Side-chain replacements in a minibinder against an Activator of Hsp90 ATPase homologue domain

The target was the Activator of Hsp90 ATPase homologue 1/2-like C-terminal domain-containing protein from Burkholderiales.

Target sequence: MKDLSFDIDIAAPVARVWDCMLDPIAYRDWTRAFCEGSYYEGSWAEGSRMRFRDPDGNGMDAIVEQNRLHERLSLRLVDDLSQGRPNPDSPLTRSPAHEIYEFSATAGGGTRLAVHLKGWDDGFADMMAGLWPSALQRLKALAESIH

Starting binder sequence: MASSPGGSMFLRLLMIAEKYKKASESEELSEEDKEFLRRFAKNSLKAGNIDVMLDFLKRFGDDKTYRFLKRAAEELQ

Here is the predicted structure of the unmutated complex.
Amino acid sequence: MKDLSFDIDIAAPVARVWDCMLDPIAYRDWTRAFCEGSYYEGSWAEGSRMRFRDPDGNGMDAIVEQNRLHERLSLRLVDDLSQGRPNPDSPLTRSPAHEIYEFSATAGGGTRLAVHLKGWDDGFADMMAGLWPSALQRLKALAESIH
Amino acid sequence: MASSPGGSMFLRLLMIAEKYKKASESEELSEEDKEFLRRFAKNSLKAGNIDVMLDFLKRFGDDKTYRFLKRAAEELQ
């Protein structure tokens, strides 16, 4: 098991960065670094189950463990699916994995965003280390856009 | 959450890589695994991360899966 962290400074207010991260249209854009056509269904309310999917029915489910508006979002991954079917051999069935987002304001009105991957399989974490920087650069570009 | 929509695809790629890293050199990729890898290559090209994924497989040490994914990606370009 391996814990990874990524951070990025974004020249936009925290509320803007938060909104870009979670907005369904913006979400689809910045997450395309992982998979084109990414979307989610569900509620961001604490305790709710979120379903994250690609167009082929692949993805993961998560429980929103913490939602502190404009400060912290913590997700516990609980399931994965391949083409609409549960994966009984998934590492997620044996051990909880977390994806955690922390936001803080910086001097000058910007944001520092930190993303933490906790409890993930070493091979999966190694794959994600190659993808997360690109995804965060896309989020940065969106949040810094005036449009 | 960002890795979650494609996460099961990445987990399945990892499972395939582990399987064939352990397998004998004479064991061929199953037709099911080949079909998955073709779909993976297509999605990875669309996302623009094919080089990252090939680099992962190379470092992971599963040459059989690496070569097949590389060829599948080349055929689509």

All structures and binding effects described here were inferred by computation, and none was observed experimentally.

1. The binder replacements V52L and F56W, both in helix 3, were together predicted to be harmless, and the starting design remained the running best. L52 lay against target G130 and L131, as valine had. W56 kept the phenylalanine's contacts with target G123, D126 and M127 and added a hydrogen bond to the G123 backbone. Small contacts were lost elsewhere, including that of binder L14 with target F124.

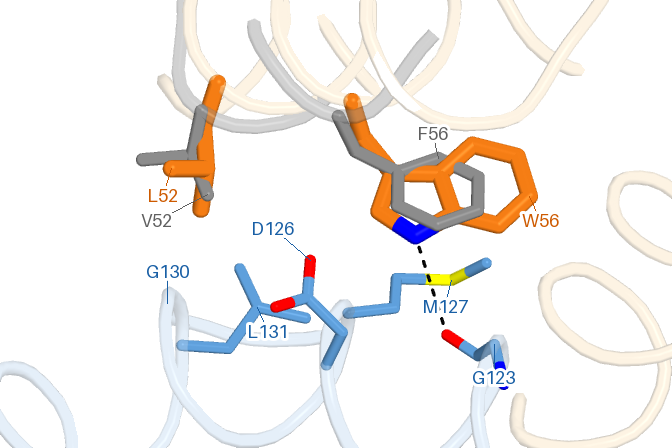
Binder V52L and F56W beside target G123, D126, M127, G130 and L131, with old side chains in gray, new ones in orange and target residues in blue. Only one of the repeated predictions is pictured each time, with dashes for its possible hydrogen bonds; the discussion ignores those that don't recur across predictions.

2. M9K, in binder helix 1, had a neutral predicted effect and was not kept. The methionine had rested on target N58, whereas the lysine reached C35 and formed a salt bridge with D54. Binder S4 meanwhile lost its backbone hydrogen bond to target M60, which may have offset the new charge pair.

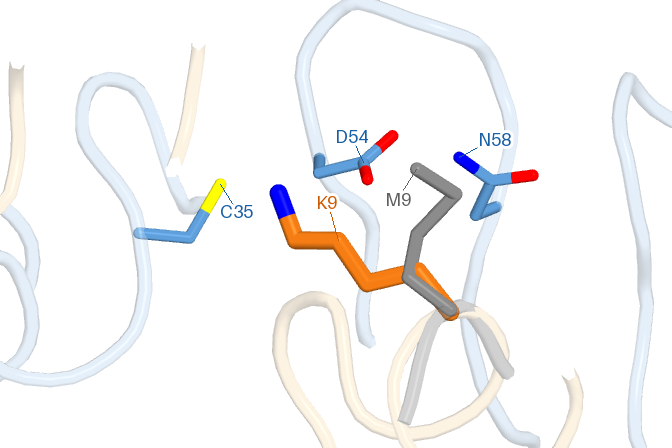
Binder M9K with target C35, D54 and N58.

3. The helix 1 replacement M15Q was predicted to be harmless, leaving the running best unchanged. M15 had leaned on D89 in a target loop, and the more polar glutamine only grazed N87, D89 and P91. The methionine contact therefore seemed to contribute little.

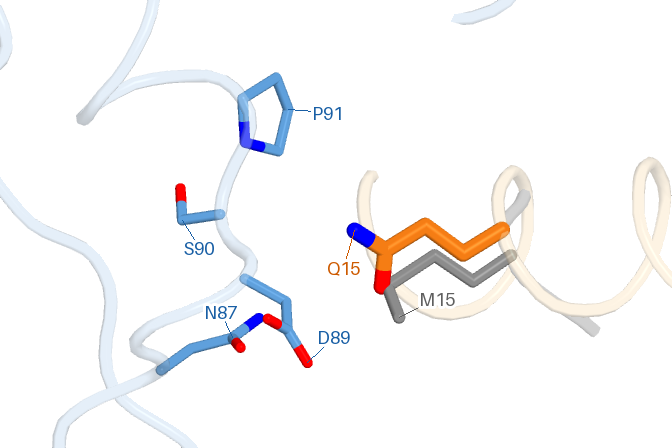
Binder M15Q with target N87, D89, S90 and P91.

4. For R12Q, also in helix 1, the predicted effect was negligible, and the mutant was set aside. The arginine had only brushed target S82, and the glutamine made similarly faint contact with N87. Neither side chain was much engaged, which probably explains why the positive charge was dispensable.

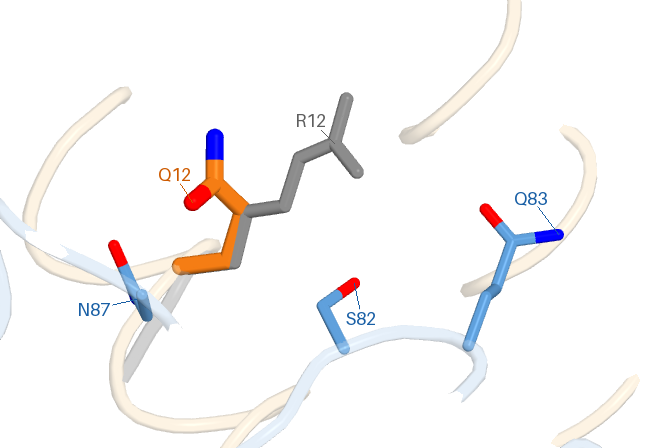
Binder R12Q with target S82, Q83 and N87.

5. Replacement K46N, in binder helix 2, was predicted to be harmless and was not adopted. The lysine had lain against the acidic target residue E36, while the shorter, uncharged asparagine scarcely reached R32 or E36. Although lysine complements glutamate, this pairing appeared to matter little.

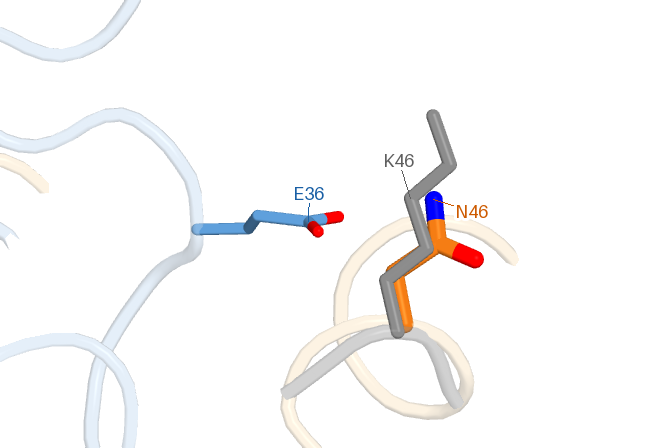
Binder K46N with target E36.

6. The mutant combining S8Y in helix 1 with F56Y in helix 3 had a negative predicted effect and was discarded. S8 had hydrogen-bonded to the backbone of target G59 and L81; the bulky tyrosine lost these bonds and lay against N58, L81 and S82. Y56 gained a hydrogen bond to the target G123 backbone, but binder R59 lost its salt bridge with target D126. Crowding at position 8 was a plausible cause, though the replacements were not separated.

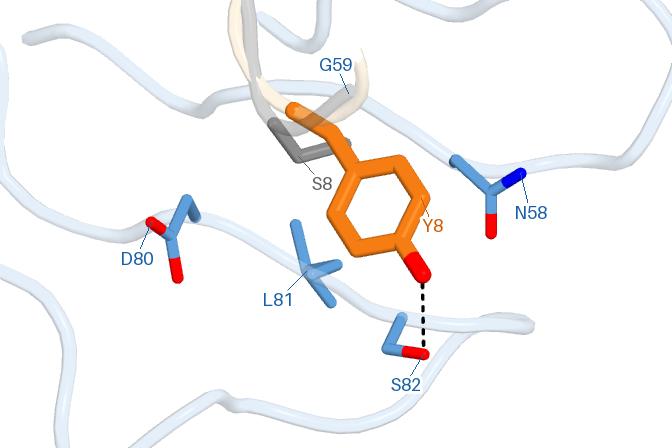
Binder S8Y with target N58, G59, D80, L81 and S82.

7. N43K in helix 2 was paired with F56W in helix 3. The predicted effect was positive, and this mutant became the running best, carrying both replacements forward. N43 had hardly reached target D56, but the longer, positively charged lysine formed salt bridges with D54 and D56. W56 again hydrogen-bonded to the target G123 backbone, as its indole NH allows, while covering G123, D126 and M127. Since F56W had brought no gain alongside V52L, the lysine was the likelier contributor, but it was never tested alone.

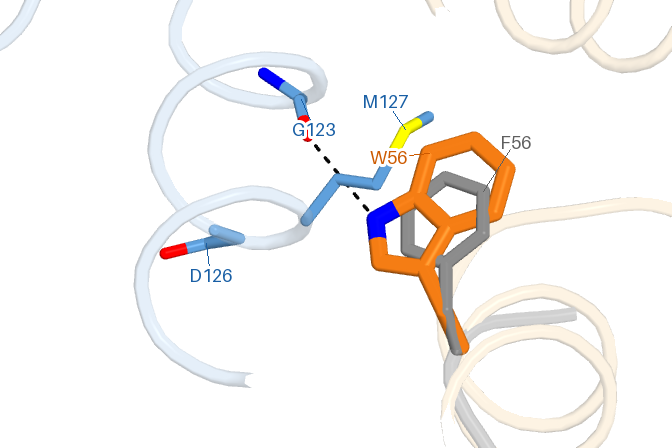
Binder F56W with target G123, D126 and M127.

8. S4R, in the binder's N-terminal loop, and S8E were jointly predicted to be harmful, and neither was retained. S4 had sat against target F52 and M60, with a backbone hydrogen bond to M60; the arginine lay against W120 and F124 instead. E8 contacted target N58 and lacked the serine's bonds to the G59 and L81 backbone. Both sites may have been poorly suited to long, charged side chains, but the loss could not be assigned to either.

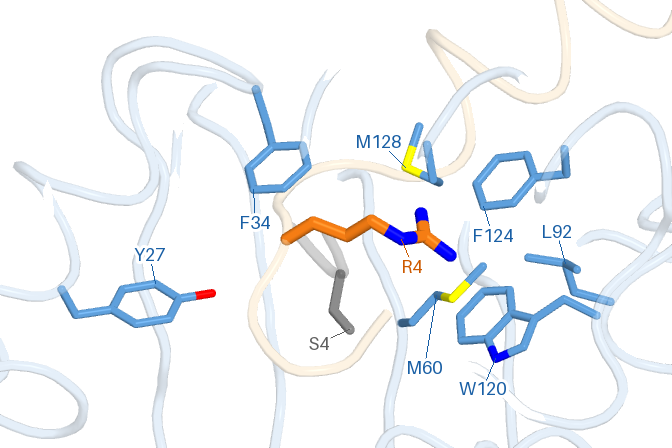
Binder S4R with target Y27, F34, M60, W120, F124 and M128.

9. With R39Y in helix 2, predicted binding was essentially unchanged, as was the running best. The arginine had hydrogen-bonded to target Q83, whereas the tyrosine rested on D56 and hydrogen-bonded to D56 and N58. One polar attachment was apparently exchanged for another of similar value.

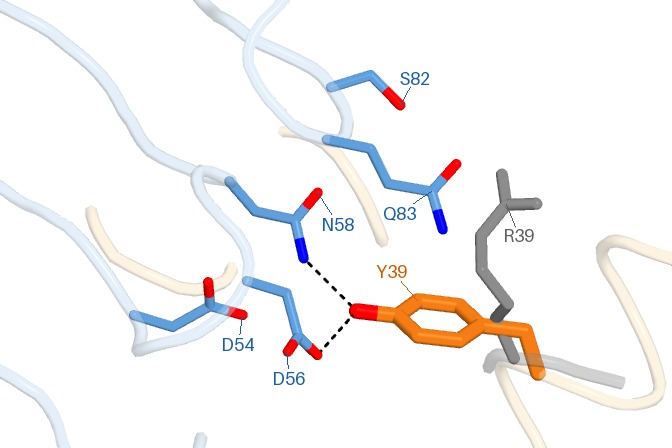
Binder R39Y with target D54, D56, N58, S82 and Q83.

10. F10L in helix 1, together with the reversion W56F, had a negative predicted effect, so the running best stood. F10 had occupied a hydrophobic patch formed by target F34, F124, M127, M128 and L131, of which leucine reached only F124 and M127. F56 lacked the tryptophan's hydrogen bond to target G123. The binder's N-terminus also shifted, with M1 leaving target M21 and L22. Poorer filling of the patch was a likely factor, although this mutant did not isolate it.

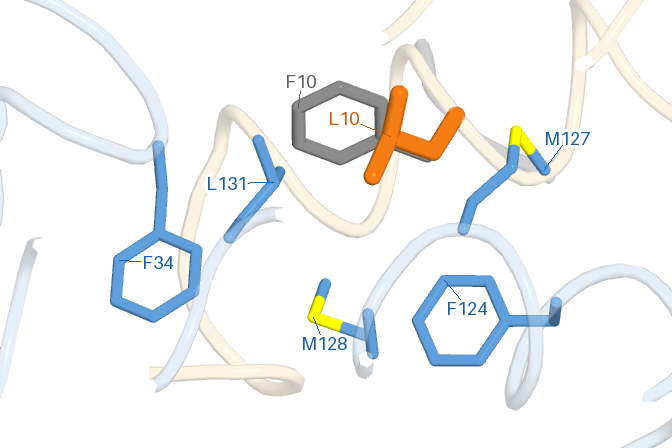
Binder F10L with target F34, F124, M127, M128 and L131.

11. The charge reversal E18R, in helix 1, was predicted to be harmless and was not carried forward. The glutamate had sat close to the similarly charged target D121, and the arginine formed a salt bridge with it. The contacts did not explain why turning a repulsion into an attraction brought no benefit.

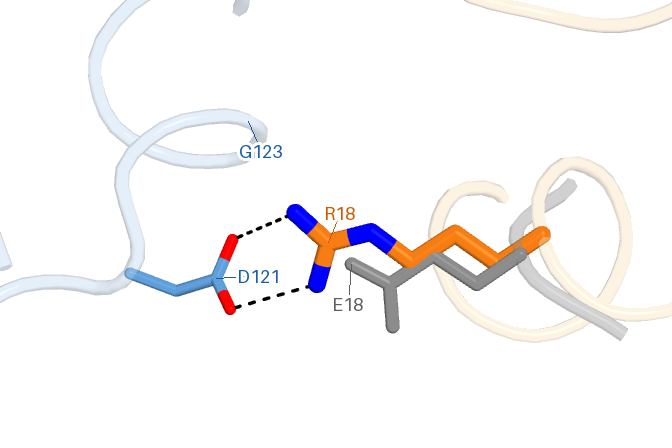
Binder E18R with target D121 and G123.

12. A mutant bearing M15R and E18L in helix 1 had a neutral predicted effect, and the running best was kept. R15 gave up the methionine's contact with target D89 and only skimmed N87. L18 removed the negative charge near target D121 but made no lasting contact. In line with mutants 3 and 11, both positions appeared peripheral.

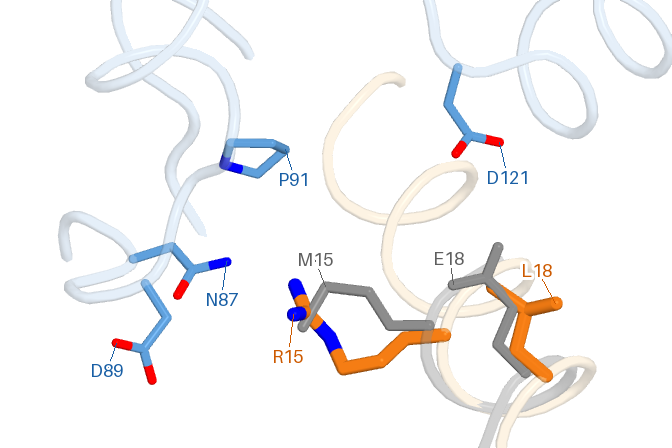
Binder M15R and E18L with target N87, D89, P91 and D121.

13. The single replacement S8L was predicted to be harmful and was rejected. Leucine contacted target D80, L81 and S82 but, having no hydroxyl, could not reproduce the serine's hydrogen bonds to the G59 and L81 backbone. Binder M1 also lost its backbone bond to target Y27. Tyrosine, glutamate and leucine had now each broken the serine's bonds in a mutant that fared worse, suggesting that this site favored a small hydrogen-bonding residue.

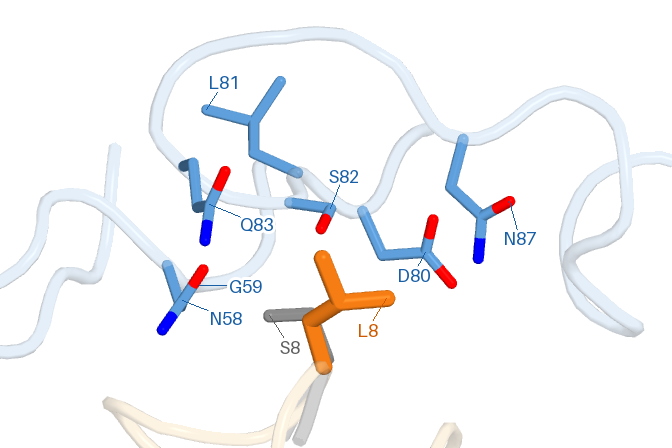
Binder S8L with target N58, G59, D80, L81 and S82.

14. F10L was next introduced alone, with W56 in place. Its predicted effect was strongly negative, and F10 was retained. Leucine touched target F124, M127 and M128 but lost F34 and L131, and binder M1 again withdrew from target M21, L22 and Y27. Hydrophobicity alone thus seemed insufficient, and an aromatic ring was probably needed to span the patch. Why the loss exceeded that of mutant 10 was not evident from the contacts.

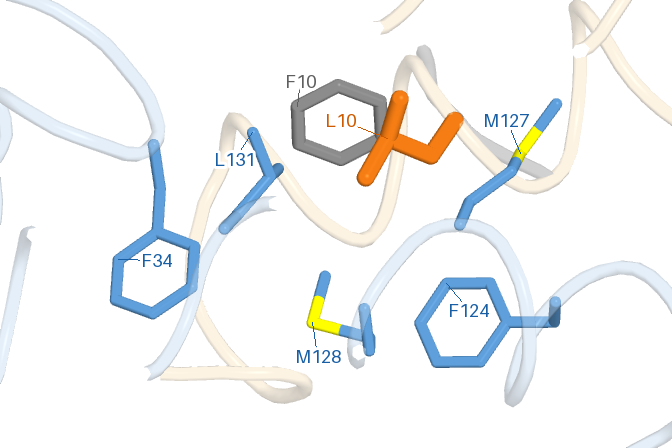
Binder F10L with target F34, F124, M127, M128 and L131.

15. R39E made no appreciable difference to predicted binding and was not kept. The arginine's hydrogen bond to target Q83 disappeared, and the glutamate sat near the negative charge of target D56. Tolerance of this unfavorable pairing, as of tyrosine earlier, suggested that little depended on binder position 39.

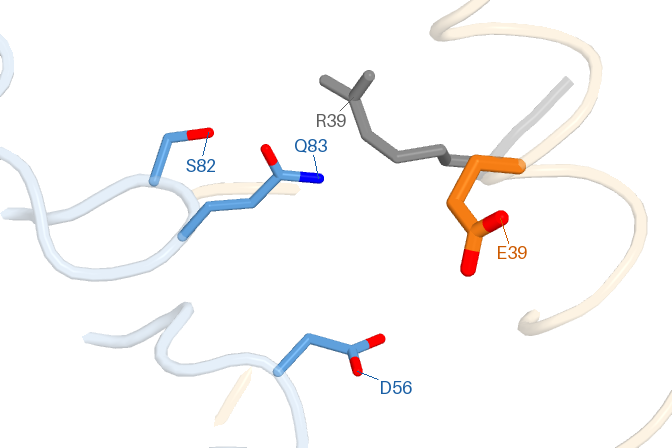
Binder R39E with target D56, S82 and Q83.

16. M9E in helix 1 and F60Y in helix 3 were predicted to be harmless in combination, and the running best did not change. E9 preserved the methionine's contact with target N58 and added a hydrogen bond to S82. The ring at position 60 moved from target D126 to G123, while binder R39 parted from target Q83. These minor exchanges may have balanced out.

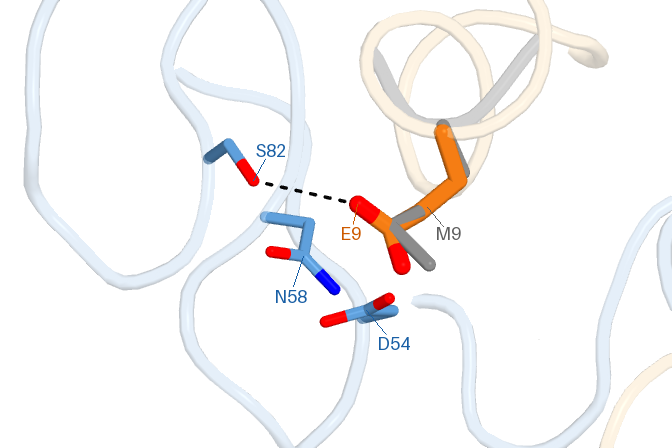
Binder M9E with target D54, N58 and S82.

17. The helix 1 replacement L14Y was predicted to be helpful, and this mutant became the running best. Leucine had lain against target D121, G123 and F124. Tyrosine maintained those contacts and added a hydrogen bond to D121, and the neighboring binder L13 came to rest on target M127. A ring tipped with a hydroxyl probably suited this spot, where a nonpolar surface met an acidic side chain.

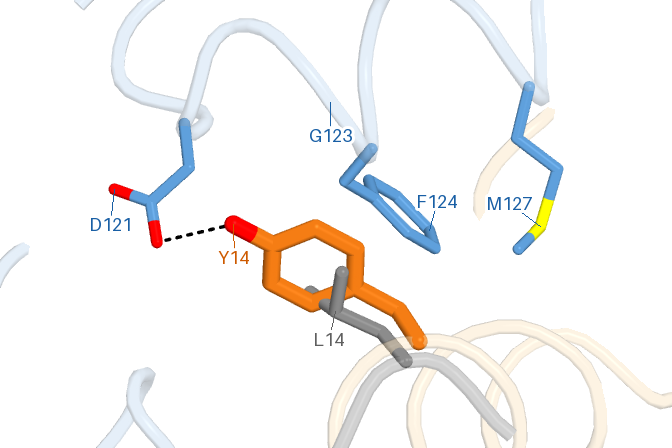
Binder L14Y with target D121, G123, F124 and M127.

18. For F10Y with R12H, both in helix 1, the predicted effect was neutral, and neither was adopted. Y10 covered the same hydrophobic patch as phenylalanine and hydrogen-bonded to the backbone of target F34, while binder N49 lost its own bond to that residue. H12 only grazed target S82, to which the arginine had been hydrogen-bonded in the running best. The result was consistent with a need for an aromatic ring at position 10.

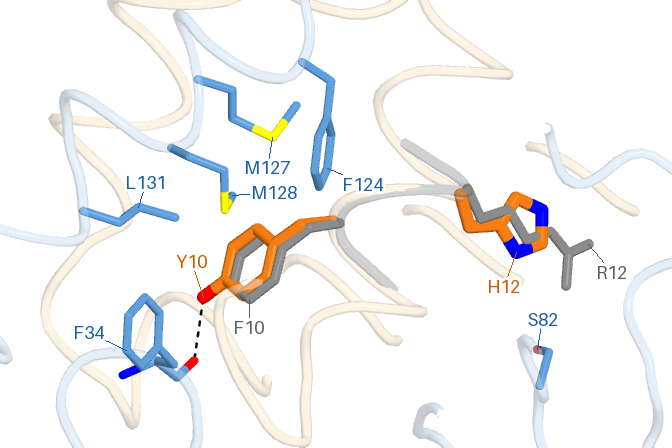
Binder F10Y and R12H with target F34, S82, F124, M127, M128 and L131.

The best design overall was mutant 17, which carried L14Y, N43K and F56W. It was predicted to bind better than the starting design, and its interface was modelled with confidence.

Final binder sequence: MASSPGGSMFLRLYMIAEKYKKASESEELSEEDKEFLRRFAKKSLKAGNIDVMLDWLKRFGDDKTYRFLKRAAEELQ

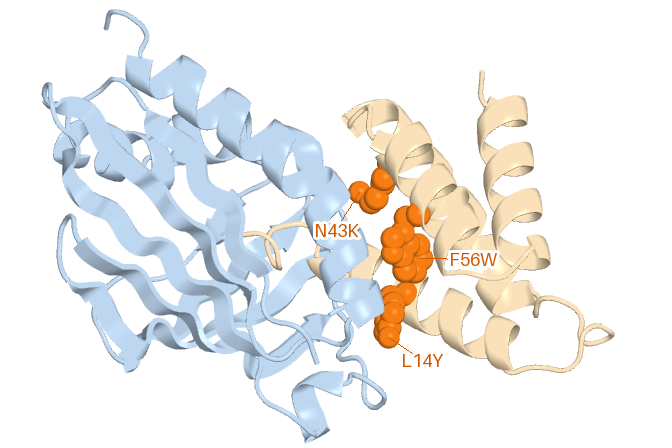
The final complex, with the target in pale blue, the binder in pale orange and side chains that differ from the start as orange spheres.

For this target, the predictions favored an aromatic residue at binder position 10, spanning target F34, F124, M127, M128 and L131, and a small serine at position 8, bonded to the backbone of target G59 and L81. They also favored tyrosine at position 14, hydrogen-bonded to target D121. Lysine at 43, facing target D54 and D56, and tryptophan at 56, over target G123, D126 and M127, were favored as a pair. The modelled interface further relied on binder M1 among target Y27, W30, W44, F52 and Y101, and on nonpolar L11 and M53 near target F124 and M127, respectively, although these positions were never varied.

The predictions argued against leucine at position 10 and larger side chains at position 8, and, less certainly, against arginine at position 4. Binder positions 9, 12, 15, 18, 39, 46, 52 and 60 tolerated the replacements tried, and new salt bridges from positions 9 and 18 gave no predicted advantage.